# Designing a nanobody against FliS

The target is the flagellar secretion chaperone FliS from Nevskiaceae.

Target sequence: MSSAALDYYRATSAHAGVEAATPHKLVEMLYAGILERLITARGAIGHGDRQTKLRALSSALAIVEHLRLSLDHVSGGEIARNLDALYDYMGRRLLQANLHDDVDAIDELLDLTRRIKSAWDAIAPMA

Starting nanobody, numbered sequentially: QVQLVETGGGLVQPGGSLRLSCTASGFTFSSYNMNWVRQAPGKGLEWLSGISGSGGSTSYADSVKGRFTISRDNAKNTLYLQMNSLQPDDTAVYFCAREFHNSEPSFLRLFDYWGQGTQVTVSS

Folding the sequences together gives this model.
Amino acid sequence: MSSAALDYYRATSAHAGVEAATPHKLVEMLYAGILERLITARGAIGHGDRQTKLRALSSALAIVEHLRLSLDHVSGGEIARNLDALYDYMGRRLLQANLHDDVDAIDELLDLTRRIKSAWDAIAPMA
Amino acid sequence: QVQLVETGGGLVQPGGSLRLSCTASGFTFSSYNMNWVRQAPGKGLEWLSGISGSGGSTSYADSVKGRFTISRDNAKNTLYLQMNSLQPDDTAVYFCAREFHNSEPSFLRLFDYWGQGTQVTVSS
Repeated sequence: MSSAALDYYRATSAHAGVEAATPHKLVEMLYAGILERLITARGAIGHGDRQTKLRALSSALAIVEHLRLSLDHVSGGEIARNLDALYDYMGRRLLQANLHDDVDAIDELLDLTRRIKSAWDAIAPMA
Repeated sequence: QVQLVETGGGLVQPGGSLRLSCTASGFTFSSYNMNWVRQAPGKGLEWLSGISGSGGSTSYADSVKGRFTISRDNAKNTLYLQMNSLQPDDTAVYFCAREFHNSEPSFLRLFDYWGQGTQVTVSS
């Protein structure tokens, strides 16, 4: 029995590939993936496209679950705990956006994800 | 080419024990940290335990600490999970996962290859 979360994890990890990607790049791609799905879902709500909305928000939630699995609570201390709480909040807002076609929730998630991604990009490894 | 194959799952009564195995091929096994992750029915993925490439360092999630023991045999390319004092909440599909080369930053643990999983069912 496979789950959508594991299937999605495998798909995003396969894109990263063991030879082609770094841990930093994988996480960058996950944040970018959330942004893309949120933009898609926002447009889908505006067009009344329920199928595209459901697909996009479900994918965004799977990416958030991927990020939560990737936290090392043993070594990560307060940073891992804070990110876990943030990802938990994002997951709950994604469900609200889906249930109520809540564009304000999507806009909040976009702003939040852009802020996180900006902080992540700022710690990129030097060449 | 990289392949991870889990075995040893099955049905066990509460309080019982199982040992899971994961046979690795297609890469230099001893060069990679390895991990166990599970998925209970209707739930997300839960990291359980990790072990360094040499076997010298291990870590455990609080939910399994004291009951589960991770180990590896690099001569046999095999990862193990000894599970004791099993309870119904331990019912899940158990996966072995290969960690990326040393993750940065230290708060992350990322996996690039997964096995197919083995079912563990704890039921009276």

All structures and binding outcomes here are computed predictions, not measurements.

## 1. S103->R

Q: In the binder's CDR3 loop, S103 only grazes target P23. What does S103->R do?

A: It is predicted to strengthen binding, and this variant becomes the parent for further swaps. R103 forms a salt bridge with target D72, which probably outweighs a lost contact between binder P105 and target W120.

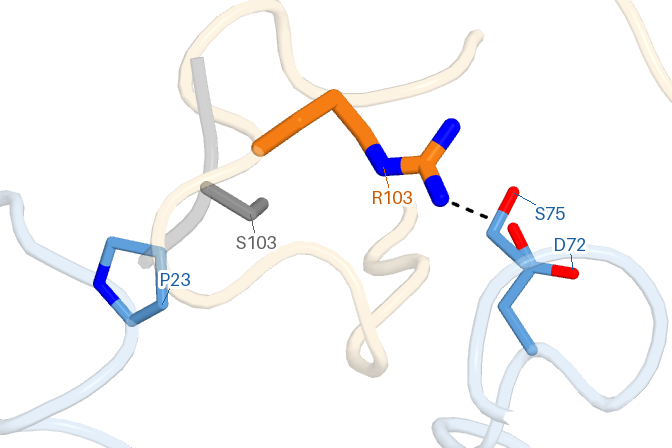
S103->R, with the old side chain gray, the new one orange, and target P23, D72 and S75 blue. These views use one predicted model apiece and draw its polar contacts as dashes; only those that persist from model to model count as bonds in the text.

## 2. L108->S and L110->M

Q: Both CDR3 leucines touch target P23; L108 also meets target S70 and W120, and L110 target L26. How do L108->S and L110->M fare together?

A: The variant is far inferior by the score, so the parent stays. No reliable binding pose emerges. Losing hydrophobic bulk at 108 is a plausible cause, but the swaps cannot be separated.

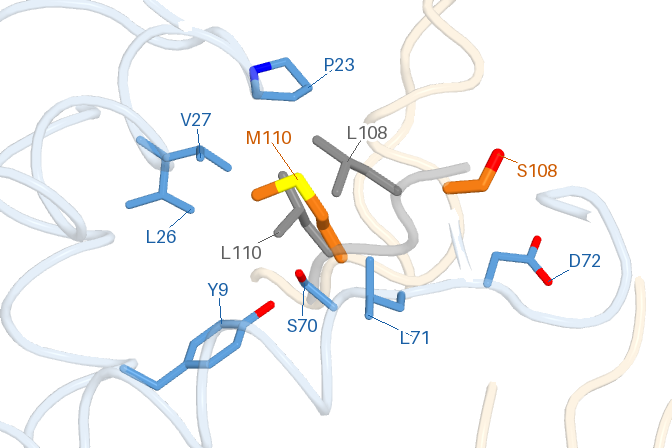
L108->S and L110->M overlaid on the parent's pose, near target P23, L26 and S70.

## 3. F107->S

Q: F107 in CDR3 nestles against target G76, I79, L83 and W120, and shares a backbone hydrogen bond with target D72. What follows from F107->S?

A: Predicted binding diminishes sharply, and the swap is dropped. The binder cannot be placed with confidence, probably because serine is too small and polar for this hydrophobic patch.

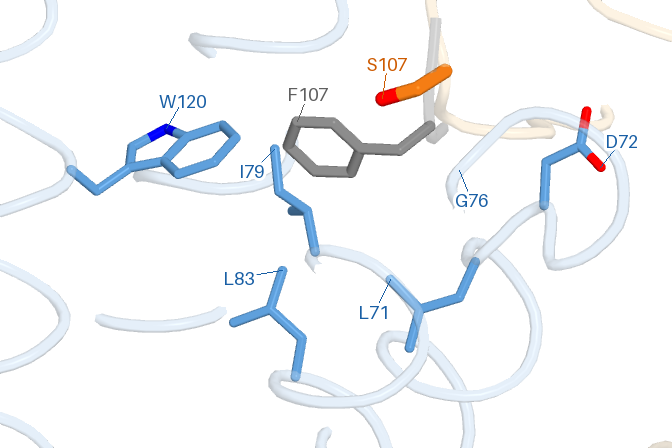
F107->S overlaid on the parent's pose, near target I79, L83 and W120.

## 4. E104->D and S106->G

Q: Within CDR3, E104 brushes target P23, and S106 brushes target D72 and S75. What happens with E104->D and S106->G?

A: The pair is predicted to weaken binding greatly and is discarded. Both positions still make only light contact, while binder P105 regains target W120 and binder F111 gains a backbone hydrogen bond to target S13. These contacts do not explain the result.

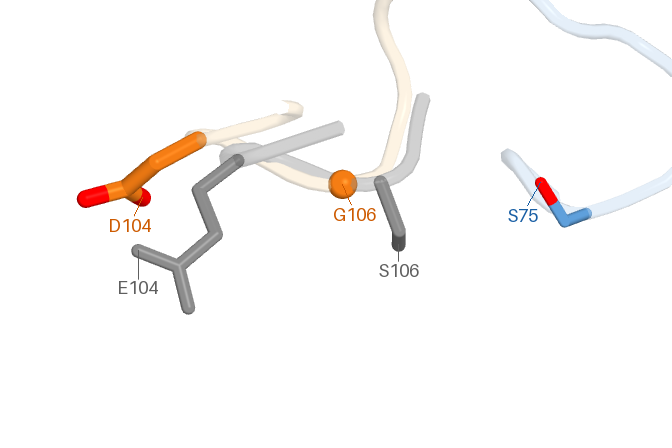
E104->D and S106->G, with target S75.

## 5. S106->H and L110->V

Q: Binder S106 lightly touches target D72 and S75, while binder L110 rests on target P23 and L26. What about S106->H with L110->V?

A: This variant is superior by the score and becomes the parent. H106 lies against target S75 and hydrogen-bonds to its backbone, and V110 keeps both of leucine's contacts. Binder E104 and P105 engage target H24, though some packing on target L69 and S70 is lost. The loop may be better seated, but neither swap can take sole credit.

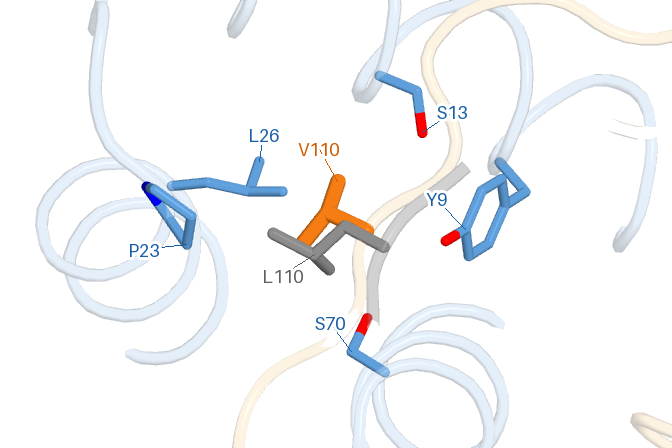
L110->V, with target P23, L26 and S70.

## 6. S59->R and F107->L

Q: S59 in CDR2 touches target V74, and F107 in CDR3 covers target G76, I79, L83 and W120. How does the design respond to S59->R with F107->L?

A: Modelled binding weakens greatly, and neither swap is kept. The pose is uncertain. A charge beside valine or a smaller side chain on the hydrophobic patch could each be responsible.

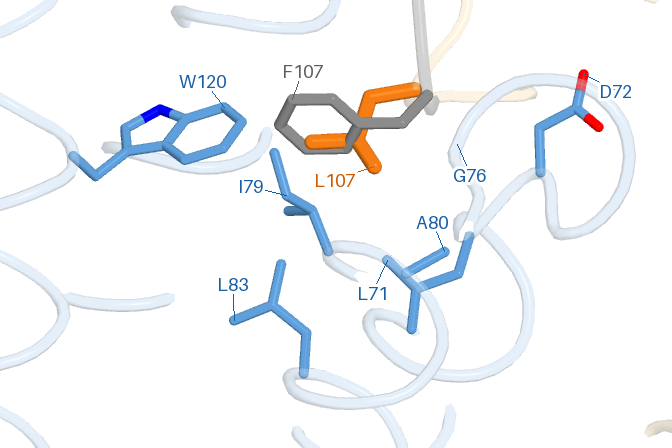
F107->L, with target G76, I79, L83 and W120.

## 7. L108->F

Q: Binder L108 now sits against target P23, V27 and W120. What does L108->F bring?

A: It is inferior by the score, so leucine stays. The ring keeps target V27 and W120 and adds L67, S70, L71 and Y87, but leaves P23. Touching more residues need not mean fitting better, and leucine's shape may suit this space more closely.

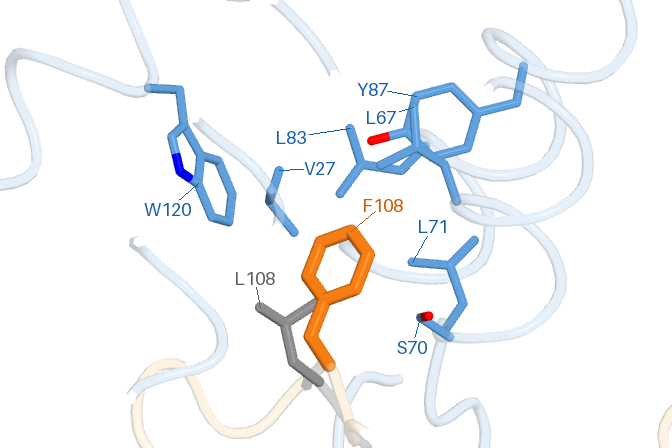
L108->F among target V27, L67, Y87 and W120.

## 8. E104->R

Q: The backbone of binder E104 hydrogen-bonds to that of target H24. What comes of reversing its charge with E104->R?

A: The swap is predicted to diminish binding and is set aside. R104 touches target P23 and forms a salt bridge with target D72, but the loop loses its contacts with target H24 and its hydrogen bond to target S75. Those losses may cost more than the bridge returns.

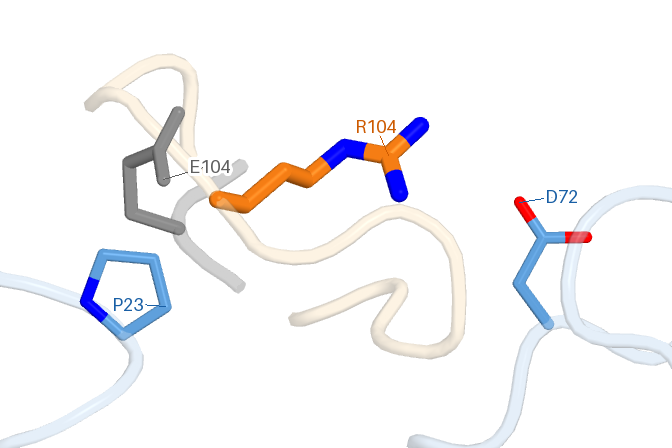
E104->R, with target P23 and D72.

## 9. L108->D

Q: Binder L108 contacts target P23, V27 and W120. How does L108->D compare?

A: By the score it is far inferior, and the parent stands. No dependable pose is found. Burying a charge among nonpolar side chains is costly, which likely explains this.

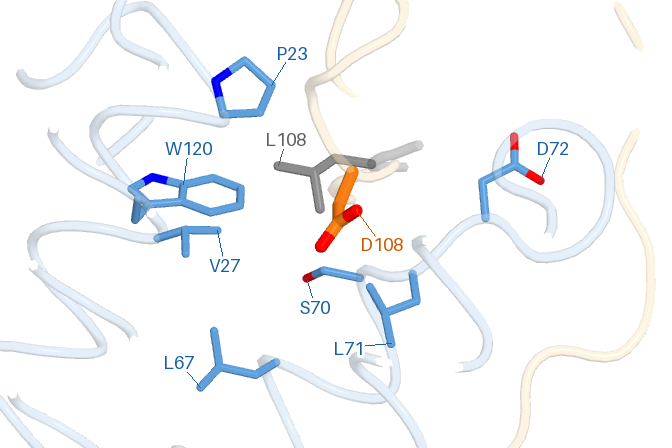
L108->D overlaid on the parent's pose, near target P23, V27 and W120.

## 10. P105->E

Q: P105 in CDR3 leans on target H24 and W120. What is the effect of P105->E?

A: Binding is predicted to weaken, so the swap is dropped. E105 only skims target I123, and hydrogen bonds to target H24 and S75 vanish, despite gains at target T22 and L69. Glutamate probably suits this largely nonpolar surface poorly.

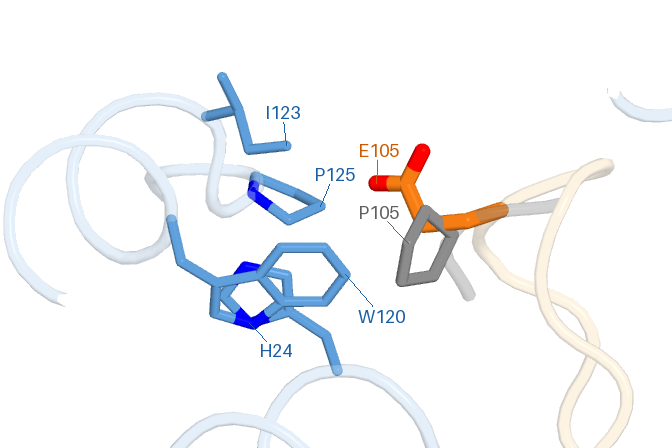
P105->E, with target H24, W120 and I123.

## 11. P105->F

Q: Starting again from binder P105 against target H24 and W120, what is the effect of P105->F?

A: It is predicted to boost binding, giving a new parent. F105 keeps both contacts and extends to target I123 and P125. Binder E104 settles against target T22 and P23, while binder H106 loses its hydrogen bond to target S75. Broader hydrophobic coverage is the likely benefit.

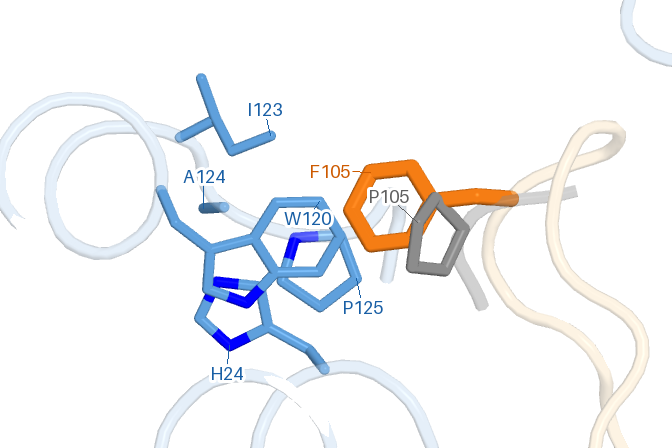
P105->F, with target H24, W120, I123 and P125.

## 12. R109->W

Q: R109 in CDR3 hydrogen-bonds to the target backbone at L69, S70 and L71 and forms a salt bridge with target D72. How does R109->W fare?

A: The variant is far inferior by the score and is not kept. Its placement is unresolved, plausibly because tryptophan lacks arginine's charge and array of hydrogen-bond donors.

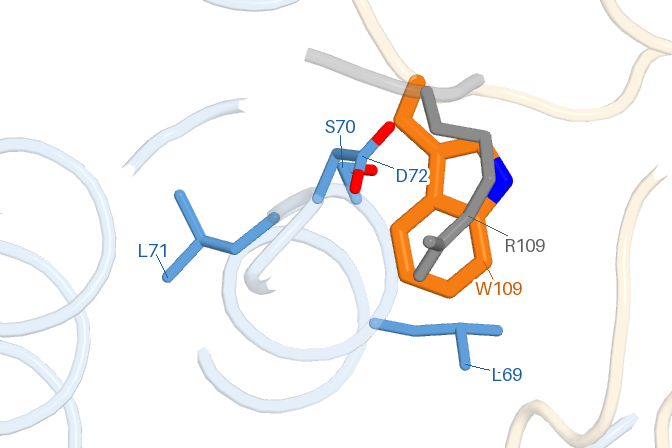
R109->W overlaid on the parent's pose, near target L69, S70, L71 and D72.

## 13. R103->E

Q: Binder R103 forms a salt bridge with target D72. What does R103->E do?

A: It is predicted to diminish binding greatly, so arginine stays. E103 finds no stable partner, and neighboring E104 loses its hold on target T22, P23 and H24. Repulsion from target D72 may shift this part of the loop.

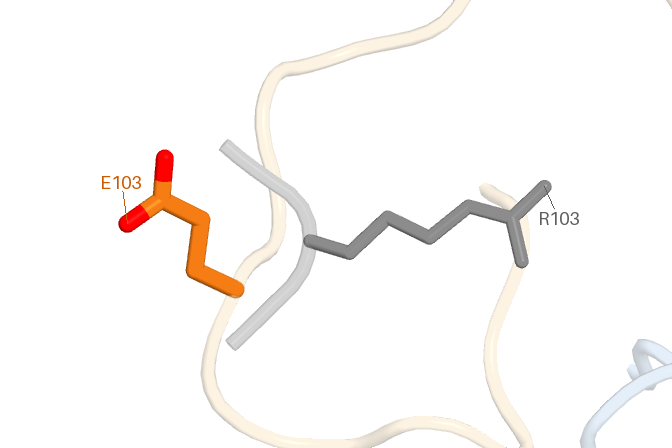
R103->E, with the parent overlaid on the variant's pose.

## 14. R109->F

Q: Binder R109 grips the target from L69 to D72. What happens with R109->F?

A: Predicted binding weakens sharply, leaving the parent unchanged. No convincing pose appears. Phenylalanine, like tryptophan, presumably cannot replace arginine's polar bonds with aromatic bulk.

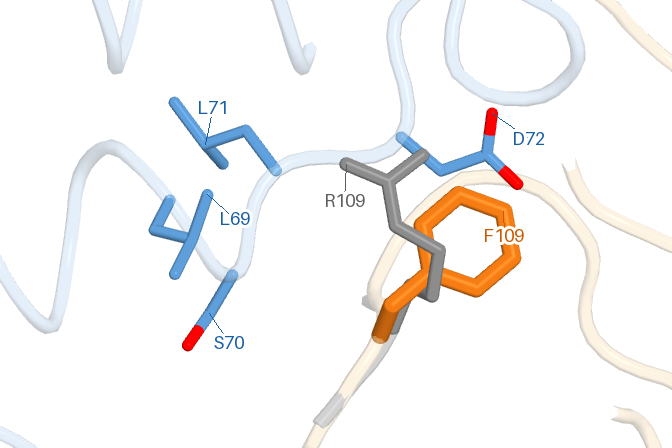
R109->F overlaid on the parent's pose, near target L69, S70, L71 and D72.

## 15. F105->W and V110->W

Q: Binder F105 covers target H24, W120, I123 and P125, and binder V110 touches target L26. What do F105->W and V110->W do together?

A: They are far inferior by the score, and both are dropped. The model finds no trustworthy pose. Crowding is plausible, especially where valine stood, but neither swap is tested alone.

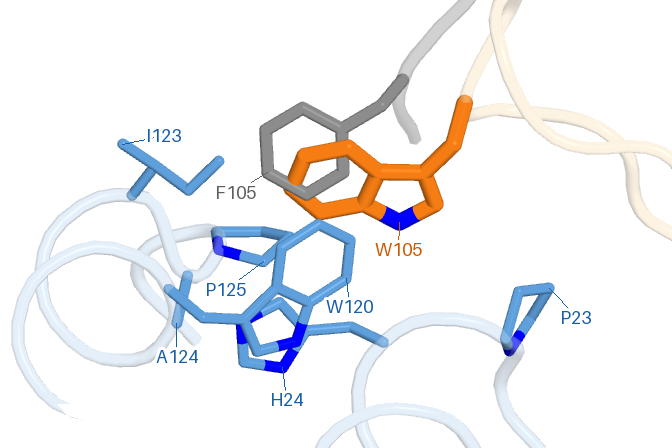
F105->W, with target H24, W120, I123 and P125.

## 16. F107->L

Q: Binder F107 rests on target I79, L83 and W120, with a backbone hydrogen bond to target D72. What does F107->L do by itself?

A: It is predicted to weaken binding greatly, so phenylalanine stays. L107 keeps the backbone bond and touches target L71, I79, A80 and W120, but loses L83. Binder R103 also loses its salt bridge. The ring may both fill the patch and position the loop, so its loss could suffice to explain variant 6.

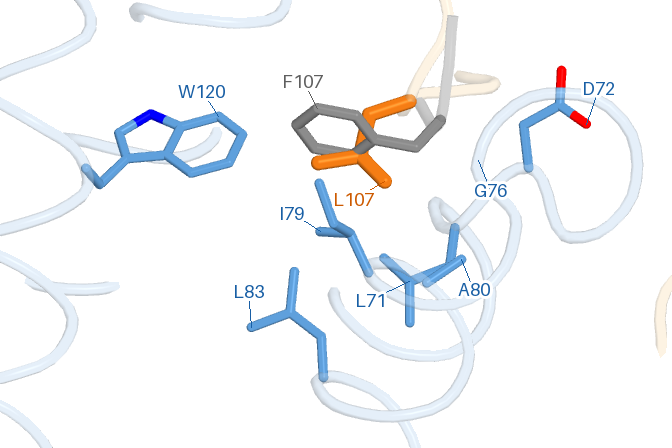
F107->L, with target L71, I79, A80, L83 and W120.

## What FliS wants from a binder

The best design is variant 11, carrying S103->R, P105->F, S106->H and L110->V. It is far superior to the start by the score, and its interface is predicted with confidence.

Final sequence: QVQLVETGGGLVQPGGSLRLSCTASGFTFSSYNMNWVRQAPGKGLEWLSGISGSGGSTSYADSVKGRFTISRDNAKNTLYLQMNSLQPDDTAVYFCAREFHNREFHFLRVFDYWGQGTQVTVSS

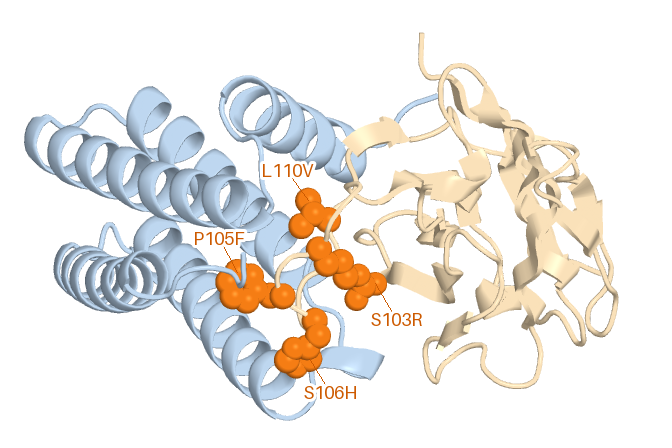
The final complex, with the target pale blue, the binder pale orange and the changed side chains as orange spheres.

The predictions favor a CDR3 that surrounds target W120 with well-fitted hydrophobic side chains: phenylalanine at 105 and 107, and leucine at 108. They also favor binder arginines at 103 and 109 to pair with target D72, with R109 bonding to the nearby target backbone too. Binder E104 is worth keeping beside target H24, while binder H106 and V110 are supported only as a pair. Framework L45, F95 and W114 cover the target helix around L6, though no variant tests them.

The predictions disfavor acidic residues at binder positions 103, 105 and 108, arginine at 104, smaller side chains at 107, and aromatic replacements at 108 or 109. Fit and charge appear to matter more than simply adding contacts.